Side-chain replacements in a minibinder for a Kitasatospora I36 protein

The starting design is a 69-residue minibinder modelled with its second and third strands and a helix lying against the target, a peptidase inhibitor family I36 protein from an unclassified Kitasatospora. All structures and binding effects here are computed, and none comes from an experiment.

Target sequence: MTFLSRRSLGLGLAAAAAAIAIMGPGTIASASTSSPASSSAGNAWVQQQIKDQLKRLPGGVVNGNSIHYASGDVTLTYVPKAGPGTVAPHAAFNCPDHNLCLYTDTYFAYGYLAFTTGSEWCPGDPNHGMGATIPTQQYGLMGKIRSVYNAGPYYVRGYNWHTNWGSVVYDIYYNLNPNGDFNTQTNPVADYIQTCSSTGQFTAK

Starting binder sequence: LTRVRFRFTIDGEEFEVEQLLFAGIVEEFLSMPQQVEYDGELVELREESEETDENGDLIAFLRPVRRLR

The binder's second strand pairs backbones with target Thr133, and its third with target Trp161 and Thr163. Binder Phe6, Val17 and Val36 gather around target Trp161, while the helix rests near target Pro135 and Gln138. Each candidate is compared with the parent sequence, the best design so far. Replacements are always in the binder, and the residues they contact are the target's.

Problem: Leu20, in the second strand, makes the backbone hydrogen bond with Thr133 and touches Thr203. Is predicted binding better after Leu20Met, or not?

Solution: Not better; it is about the same, and the parent sequence stays. Met20 lies against Met130. A nonpolar side chain of similar size probably serves much as leucine does.

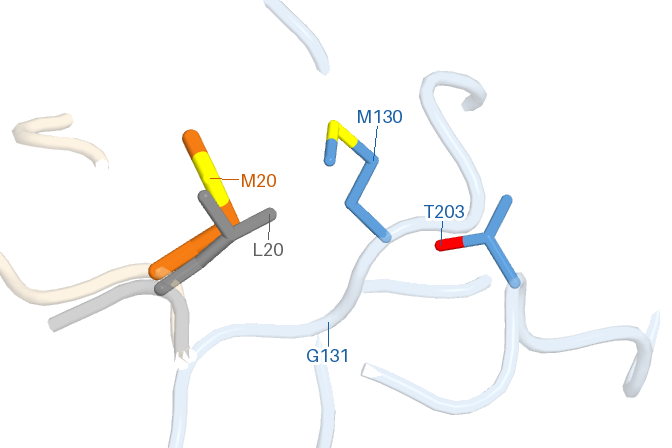
Leu20Met, with the old side chain in gray, the new one in orange, and target Met130, Gly131 and Thr203 in blue. These views use one predicted model apiece and draw its polar contacts as dashes; only those that persist from model to model count as bonds in the text.

Problem: Loop residue Met32 contacts Arg56, Gln137 and Gln138. Gln35, in the third strand, touches Met142 and bonds through its backbone to Tyr192. If Met32Glu and Gln35Met are introduced, does predicted binding go down?

Solution: Yes, it drops sharply, and no reliable bound arrangement emerges. Glutamate may suit position 32 poorly despite the nearby arginine, but either replacement could be responsible.

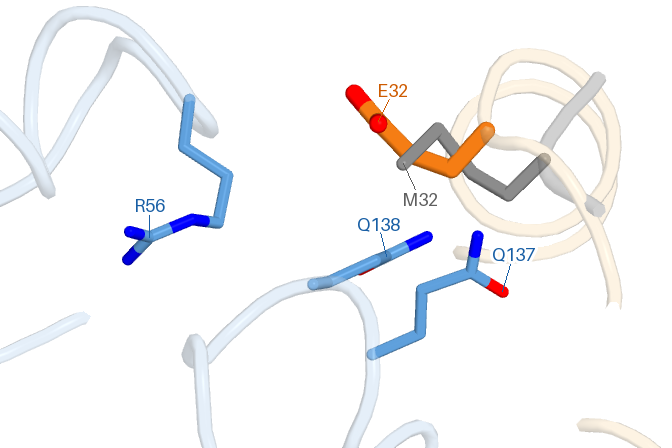
Met32Glu beside target Arg56, Gln137 and Gln138.

Problem: Leu20 still meets Thr133 and Thr203. Is the Leu20Asn candidate predicted to be a stronger binder?

Solution: No, a weaker one, with an uncertain placement on the target. Asparagine is close to leucine in size but polar, suggesting that this site prefers a nonpolar group.

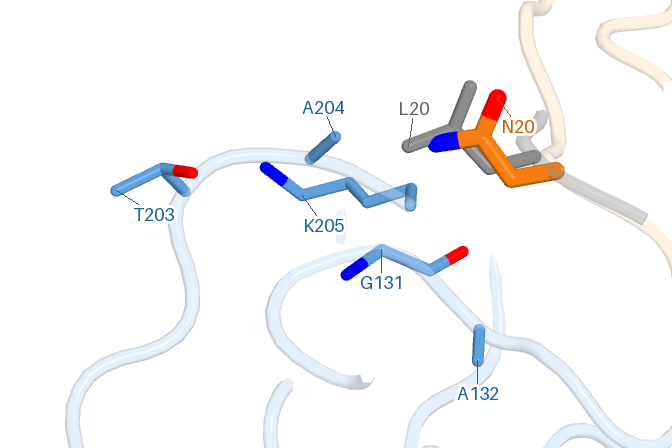
Leu20Asn near target Gly131, Ala132, Thr203 and Ala204.

Problem: Along the second strand, Phe15 covers Thr163, Gly166 and Ser167, and Gln19 touches Trp161 and hydrogen-bonds to Thr133 and Tyr159. Leu20 pairs with Thr133, which Leu21 only grazes. What predicted consequence do Phe15Gln, Gln19Met, Leu20Trp and Leu21Asn have for binding?

Solution: Binding becomes much weaker, and the complex cannot be modelled with confidence. Losing the ring at 15 or crowding position 20 could explain this, but the effects cannot be separated.

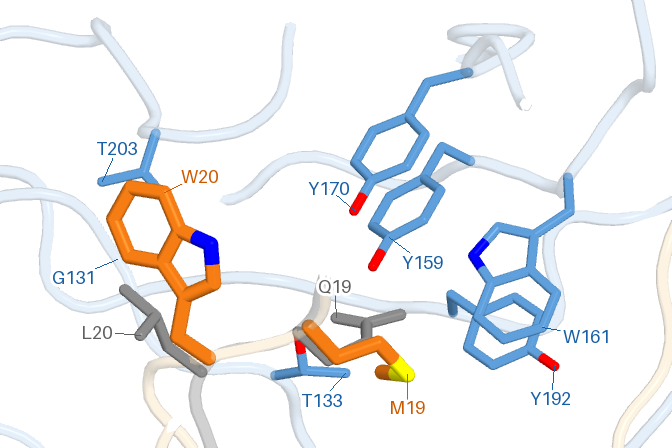
Gln19Met and Leu20Trp laid onto the parent's pose, near target Thr133, Tyr159, Trp161 and Thr203.

Problem: Tyr38, in the third strand, rests against Thr163. Is predicted binding gained or reduced with Tyr38His?

Solution: Gained, and this candidate becomes the parent sequence. His38 hydrogen-bonds to Thr163, so a smaller polar ring seems to suit that hydroxyl-bearing residue. Other contacts rearrange and may contribute: binder Phe8 trades Val168 for Trp161 and Thr163, and Leu1 reaches Pro123, while binder Phe6 leaves Trp161 and Glu13 loses its bond to Gly166.

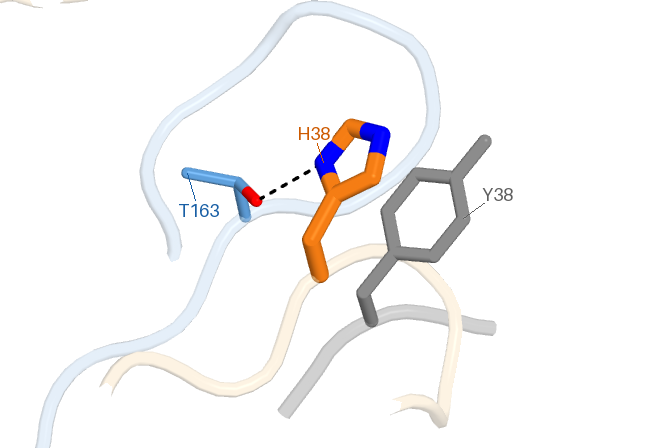
Tyr38His beside target Thr163.

Problem: Phe8, in the first strand, contacts Trp161 and Thr163. Gln19 now bonds to Tyr159 and touches Tyr192, Leu21 lies on Thr133 and Pro135, and the backbone of loop residue Pro33 bonds to Gln137. Is predicted binding better after Phe8Leu, Gln19Leu, Leu21Val and Pro33Glu, or not?

Solution: Not. It is worse. Leu8 keeps only Trp161, Leu19 keeps only Tyr192, and Val21 scarcely reaches Thr133. Glu33 retains the backbone bond, and binder Phe6 returns to Trp161. Thinner packing from the smaller side chains at 8 and 21 is one possible cause.

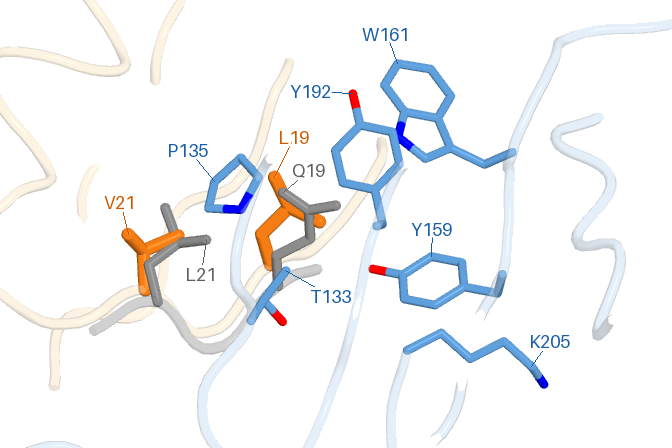
Gln19Leu and Leu21Val near target Thr133, Pro135, Tyr159 and Tyr192.

Problem: Leu20 pairs with Thr133 and now touches Met130, while loop residue Ile25 contacts Pro135 and Gln138. If Leu20Ile and Ile25Tyr are introduced, does predicted binding go down?

Solution: Yes, it falls steeply, leaving no dependable model of the complex. Branching next to the backbone at 20, or a bulky ring at 25, may spoil the fit.

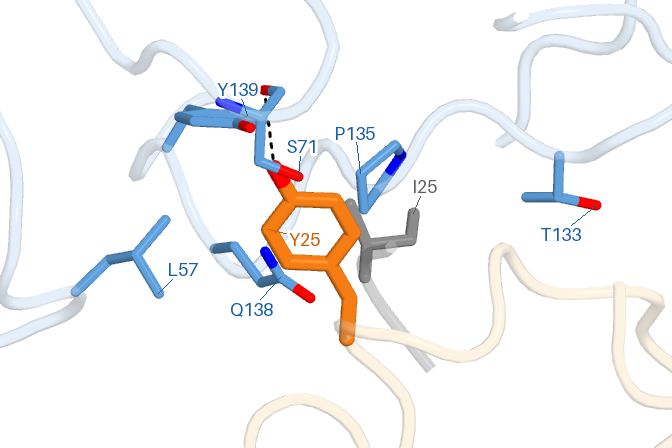
Ile25Tyr near target Ser71, Pro135, Gln138 and Tyr139.

Problem: Gln19 bonds to Tyr159 and touches Tyr192, and Phe29, in the helix, sits on Pro135. Is the candidate with Gln19Met and Phe29Tyr predicted to be a stronger binder?

Solution: Yes, much stronger, and it becomes the parent sequence. Met19 gives up the hydrogen bond but nestles against Thr133, Trp161 and Tyr192, while Tyr29 stays on Pro135. Flexible methionine plausibly fits well among aromatic rings, though the credit belongs to the pair. Gln19Met also appeared in an earlier, much weaker candidate, so its companions matter.

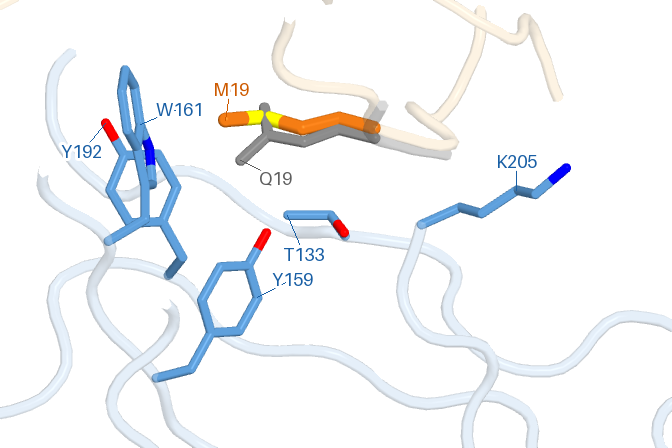
Gln19Met among target Thr133, Tyr159, Trp161 and Tyr192.

Problem: Loop residue Phe22 contacts Phe115, Trp121, Ala132, Thr133, Ile134 and Cys196, whereas Gln35 now only brushes Tyr192. What predicted consequence do Phe22Ile and Gln35Leu have for binding?

Solution: Essentially none, and the parent sequence stays. Ile22 touches Glu120 and Trp121, and Leu35 has no lasting partner. The shrunken contact patch does not explain the unchanged result.

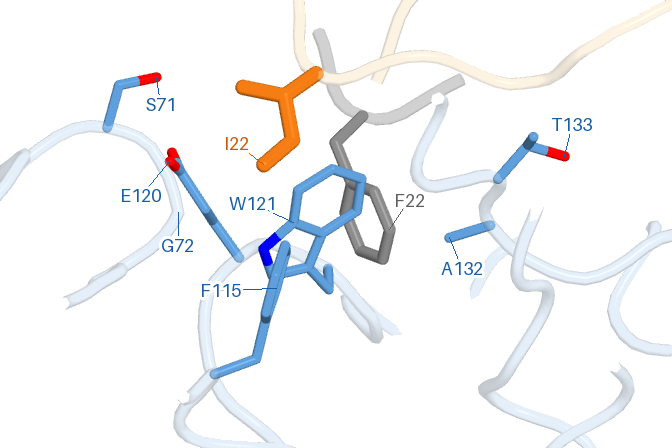
Phe22Ile near target Phe115, Glu120, Trp121 and Ala132.

Problem: Leu1, at the binder's amino terminus, touches Pro123 and Ala132, and Phe22 occupies its patch beside Trp121. Is predicted binding gained or reduced with Leu1Glu and Phe22Asp?

Solution: Greatly reduced, with the binder's position left in doubt. Both replacements bring negative charge to a largely nonpolar surface, where shedding water is probably costly.

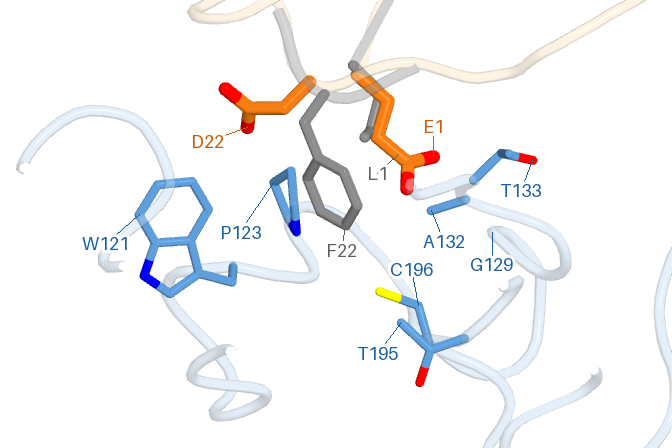
Phe22Asp and Leu1Glu laid onto the parent's pose, near target Trp121, Pro123 and Ala132.

Problem: In the second strand, Phe15 spans Thr163, Gly166, Ser167 and Val168, Val17 meets Trp161 and Val168, and Glu18 skims Tyr170 and Lys205. Tyr29 rests on Pro135. Is predicted binding better after Phe15Arg, Val17Trp, Glu18Arg and Tyr29Phe, or not?

Solution: Not. It is far worse, and no convincing complex is found. Tryptophan may overfill the space beside Trp161, and arginine may be a poor substitute for the ring at 15, but no single cause is isolated.

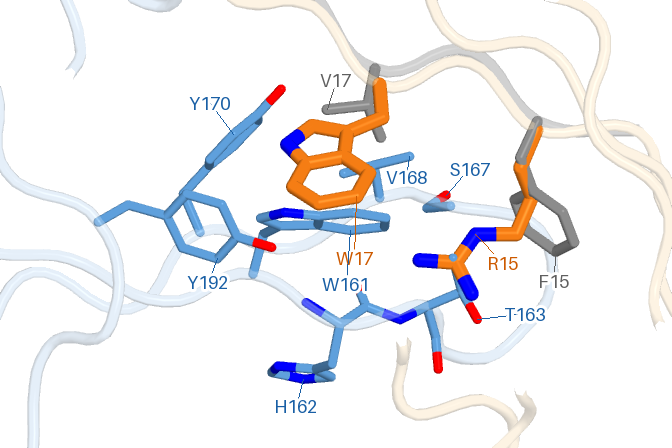
Val17Trp and Phe15Arg laid onto the parent's pose, near target Trp161, Thr163 and Val168.

Problem: In this parent sequence, Leu20's steady contact is its backbone bond with Thr133. If Leu20Ala is introduced, does predicted binding go down?

Solution: Yes, it drops a long way. Ala20 keeps that bond and even touches Met130, so the contacts do not account for the loss. Leucine's bulk may help support the strand, and alanine is also a poorer strand former.

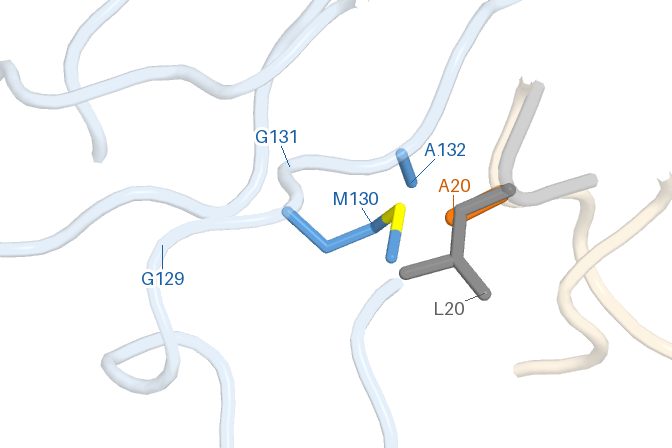
Leu20Ala near target Met130, Gly131 and Ala132.

Problem: Phe22 still lies among Phe115, Trp121, Ile134 and their neighbors. Is the Phe22Met candidate predicted to be a stronger binder?

Solution: No, it is expected to bind about as well, and the parent sequence stays. Met22 meets Gly72, Glu120 and Trp121, and binder Ile25 also reaches Trp121. Nonpolar contact with that tryptophan seems sufficient without an aromatic ring.

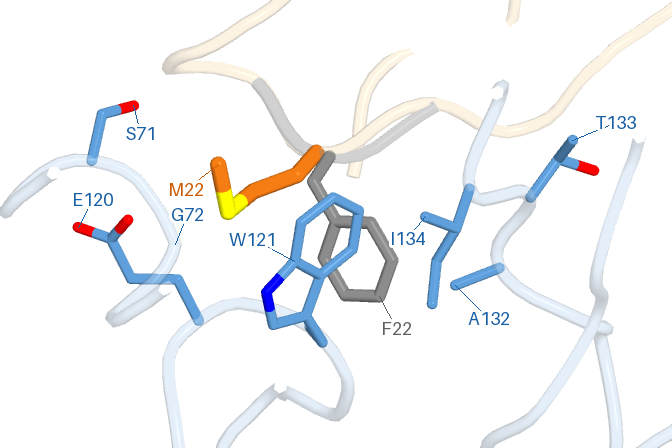
Phe22Met near target Gly72, Glu120 and Trp121.

Problem: Phe22 sits beside Trp121, Ile25 touches Pro135, and helix residue Glu28 touches Leu57. Glu37, in the third strand, contacts His162 and pairs backbones with Thr163. What predicted consequence do Phe22Ile, Ile25Leu, Glu28Ser and Glu37Asp have for binding?

Solution: Binding becomes stronger, and this candidate becomes the parent sequence. The binder shifts on the target. Ile22 keeps Trp121, Leu25 touches Ser71, and both Ser28 and the Leu25 backbone hydrogen-bond to Gln138. Asp37 retains His162 and the backbone pairing. Binder Asp39 gains bonds to Thr163 and Asn164, and Tyr29 reaches Gln138, while Met19 leaves Trp161. The new hydrogen bonds may underlie the gain, which belongs to the whole set.

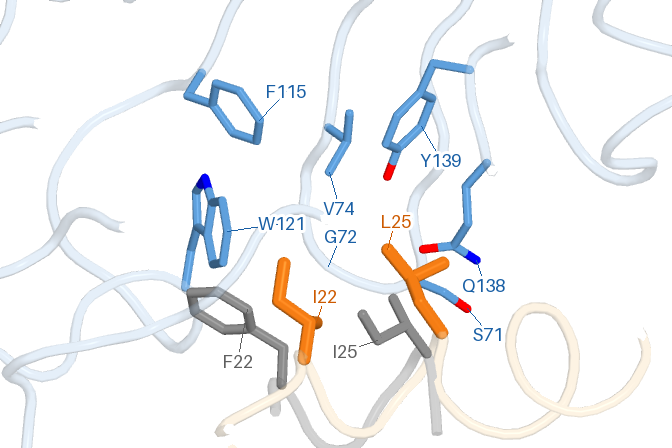
Phe22Ile and Ile25Leu near target Ser71, Trp121 and Gln138.

Problem: Leu20 now lies against Met130, Gly131 and Ala204 while pairing with Thr133. Is predicted binding gained or reduced with Leu20His?

Solution: Reduced, and by a lot. His20 keeps the backbone bond but loses the packing. The binder moves, parting Leu25 from Ser71 and Asp39 from Asn164. A rigid polar ring probably fits this nonpolar spot poorly.

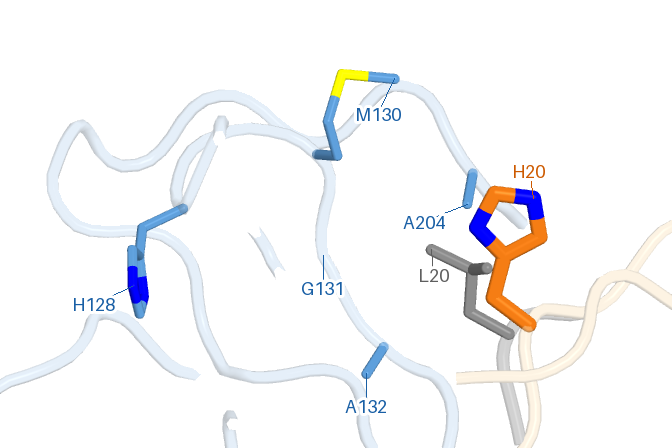
Leu20His near target Met130, Gly131 and Ala204.

The best design carries Gln19Met, Phe22Ile, Ile25Leu, Glu28Ser, Phe29Tyr, Glu37Asp and Tyr38His. Its interface is modelled with confidence, and its predicted binding is far better than the starting design's.

Final binder sequence: LTRVRFRFTIDGEEFEVEMLLIAGLVESYLSMPQQVDHDGELVELREESEETDENGDLIAFLRPVRRLR

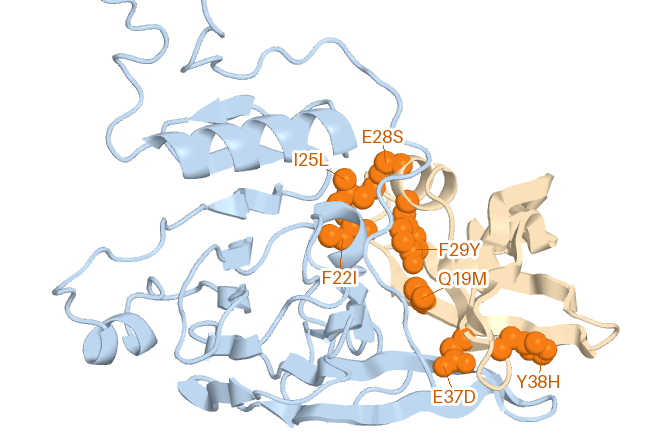
The final complex, with the target in pale blue, the binder in pale orange, and side chains that differ from the start as orange spheres.

For this target, the predictions favor backbone pairing with target Thr133 and Thr163, flanked by nonpolar side chains. Binder position 20 wants leucine or methionine, and position 22 accepts phenylalanine, methionine or isoleucine against target Trp121. Binder Phe8, Phe15, Val17 and Val36 cover the surface around target Trp161 and Val168, and Met19 near target Tyr192 is favored together with Tyr29 on target Pro135. Polar groups suit places with a hydrogen-bond partner: binder His38 at target Thr163 and, as part of a set, binder Ser28 at target Gln138.

The predictions argue most directly against alanine, asparagine or histidine at binder position 20. On weaker evidence from combined replacements, they also discourage charge at binder positions 1, 15, 22 and 32, and large rings at 17, 20 and 25.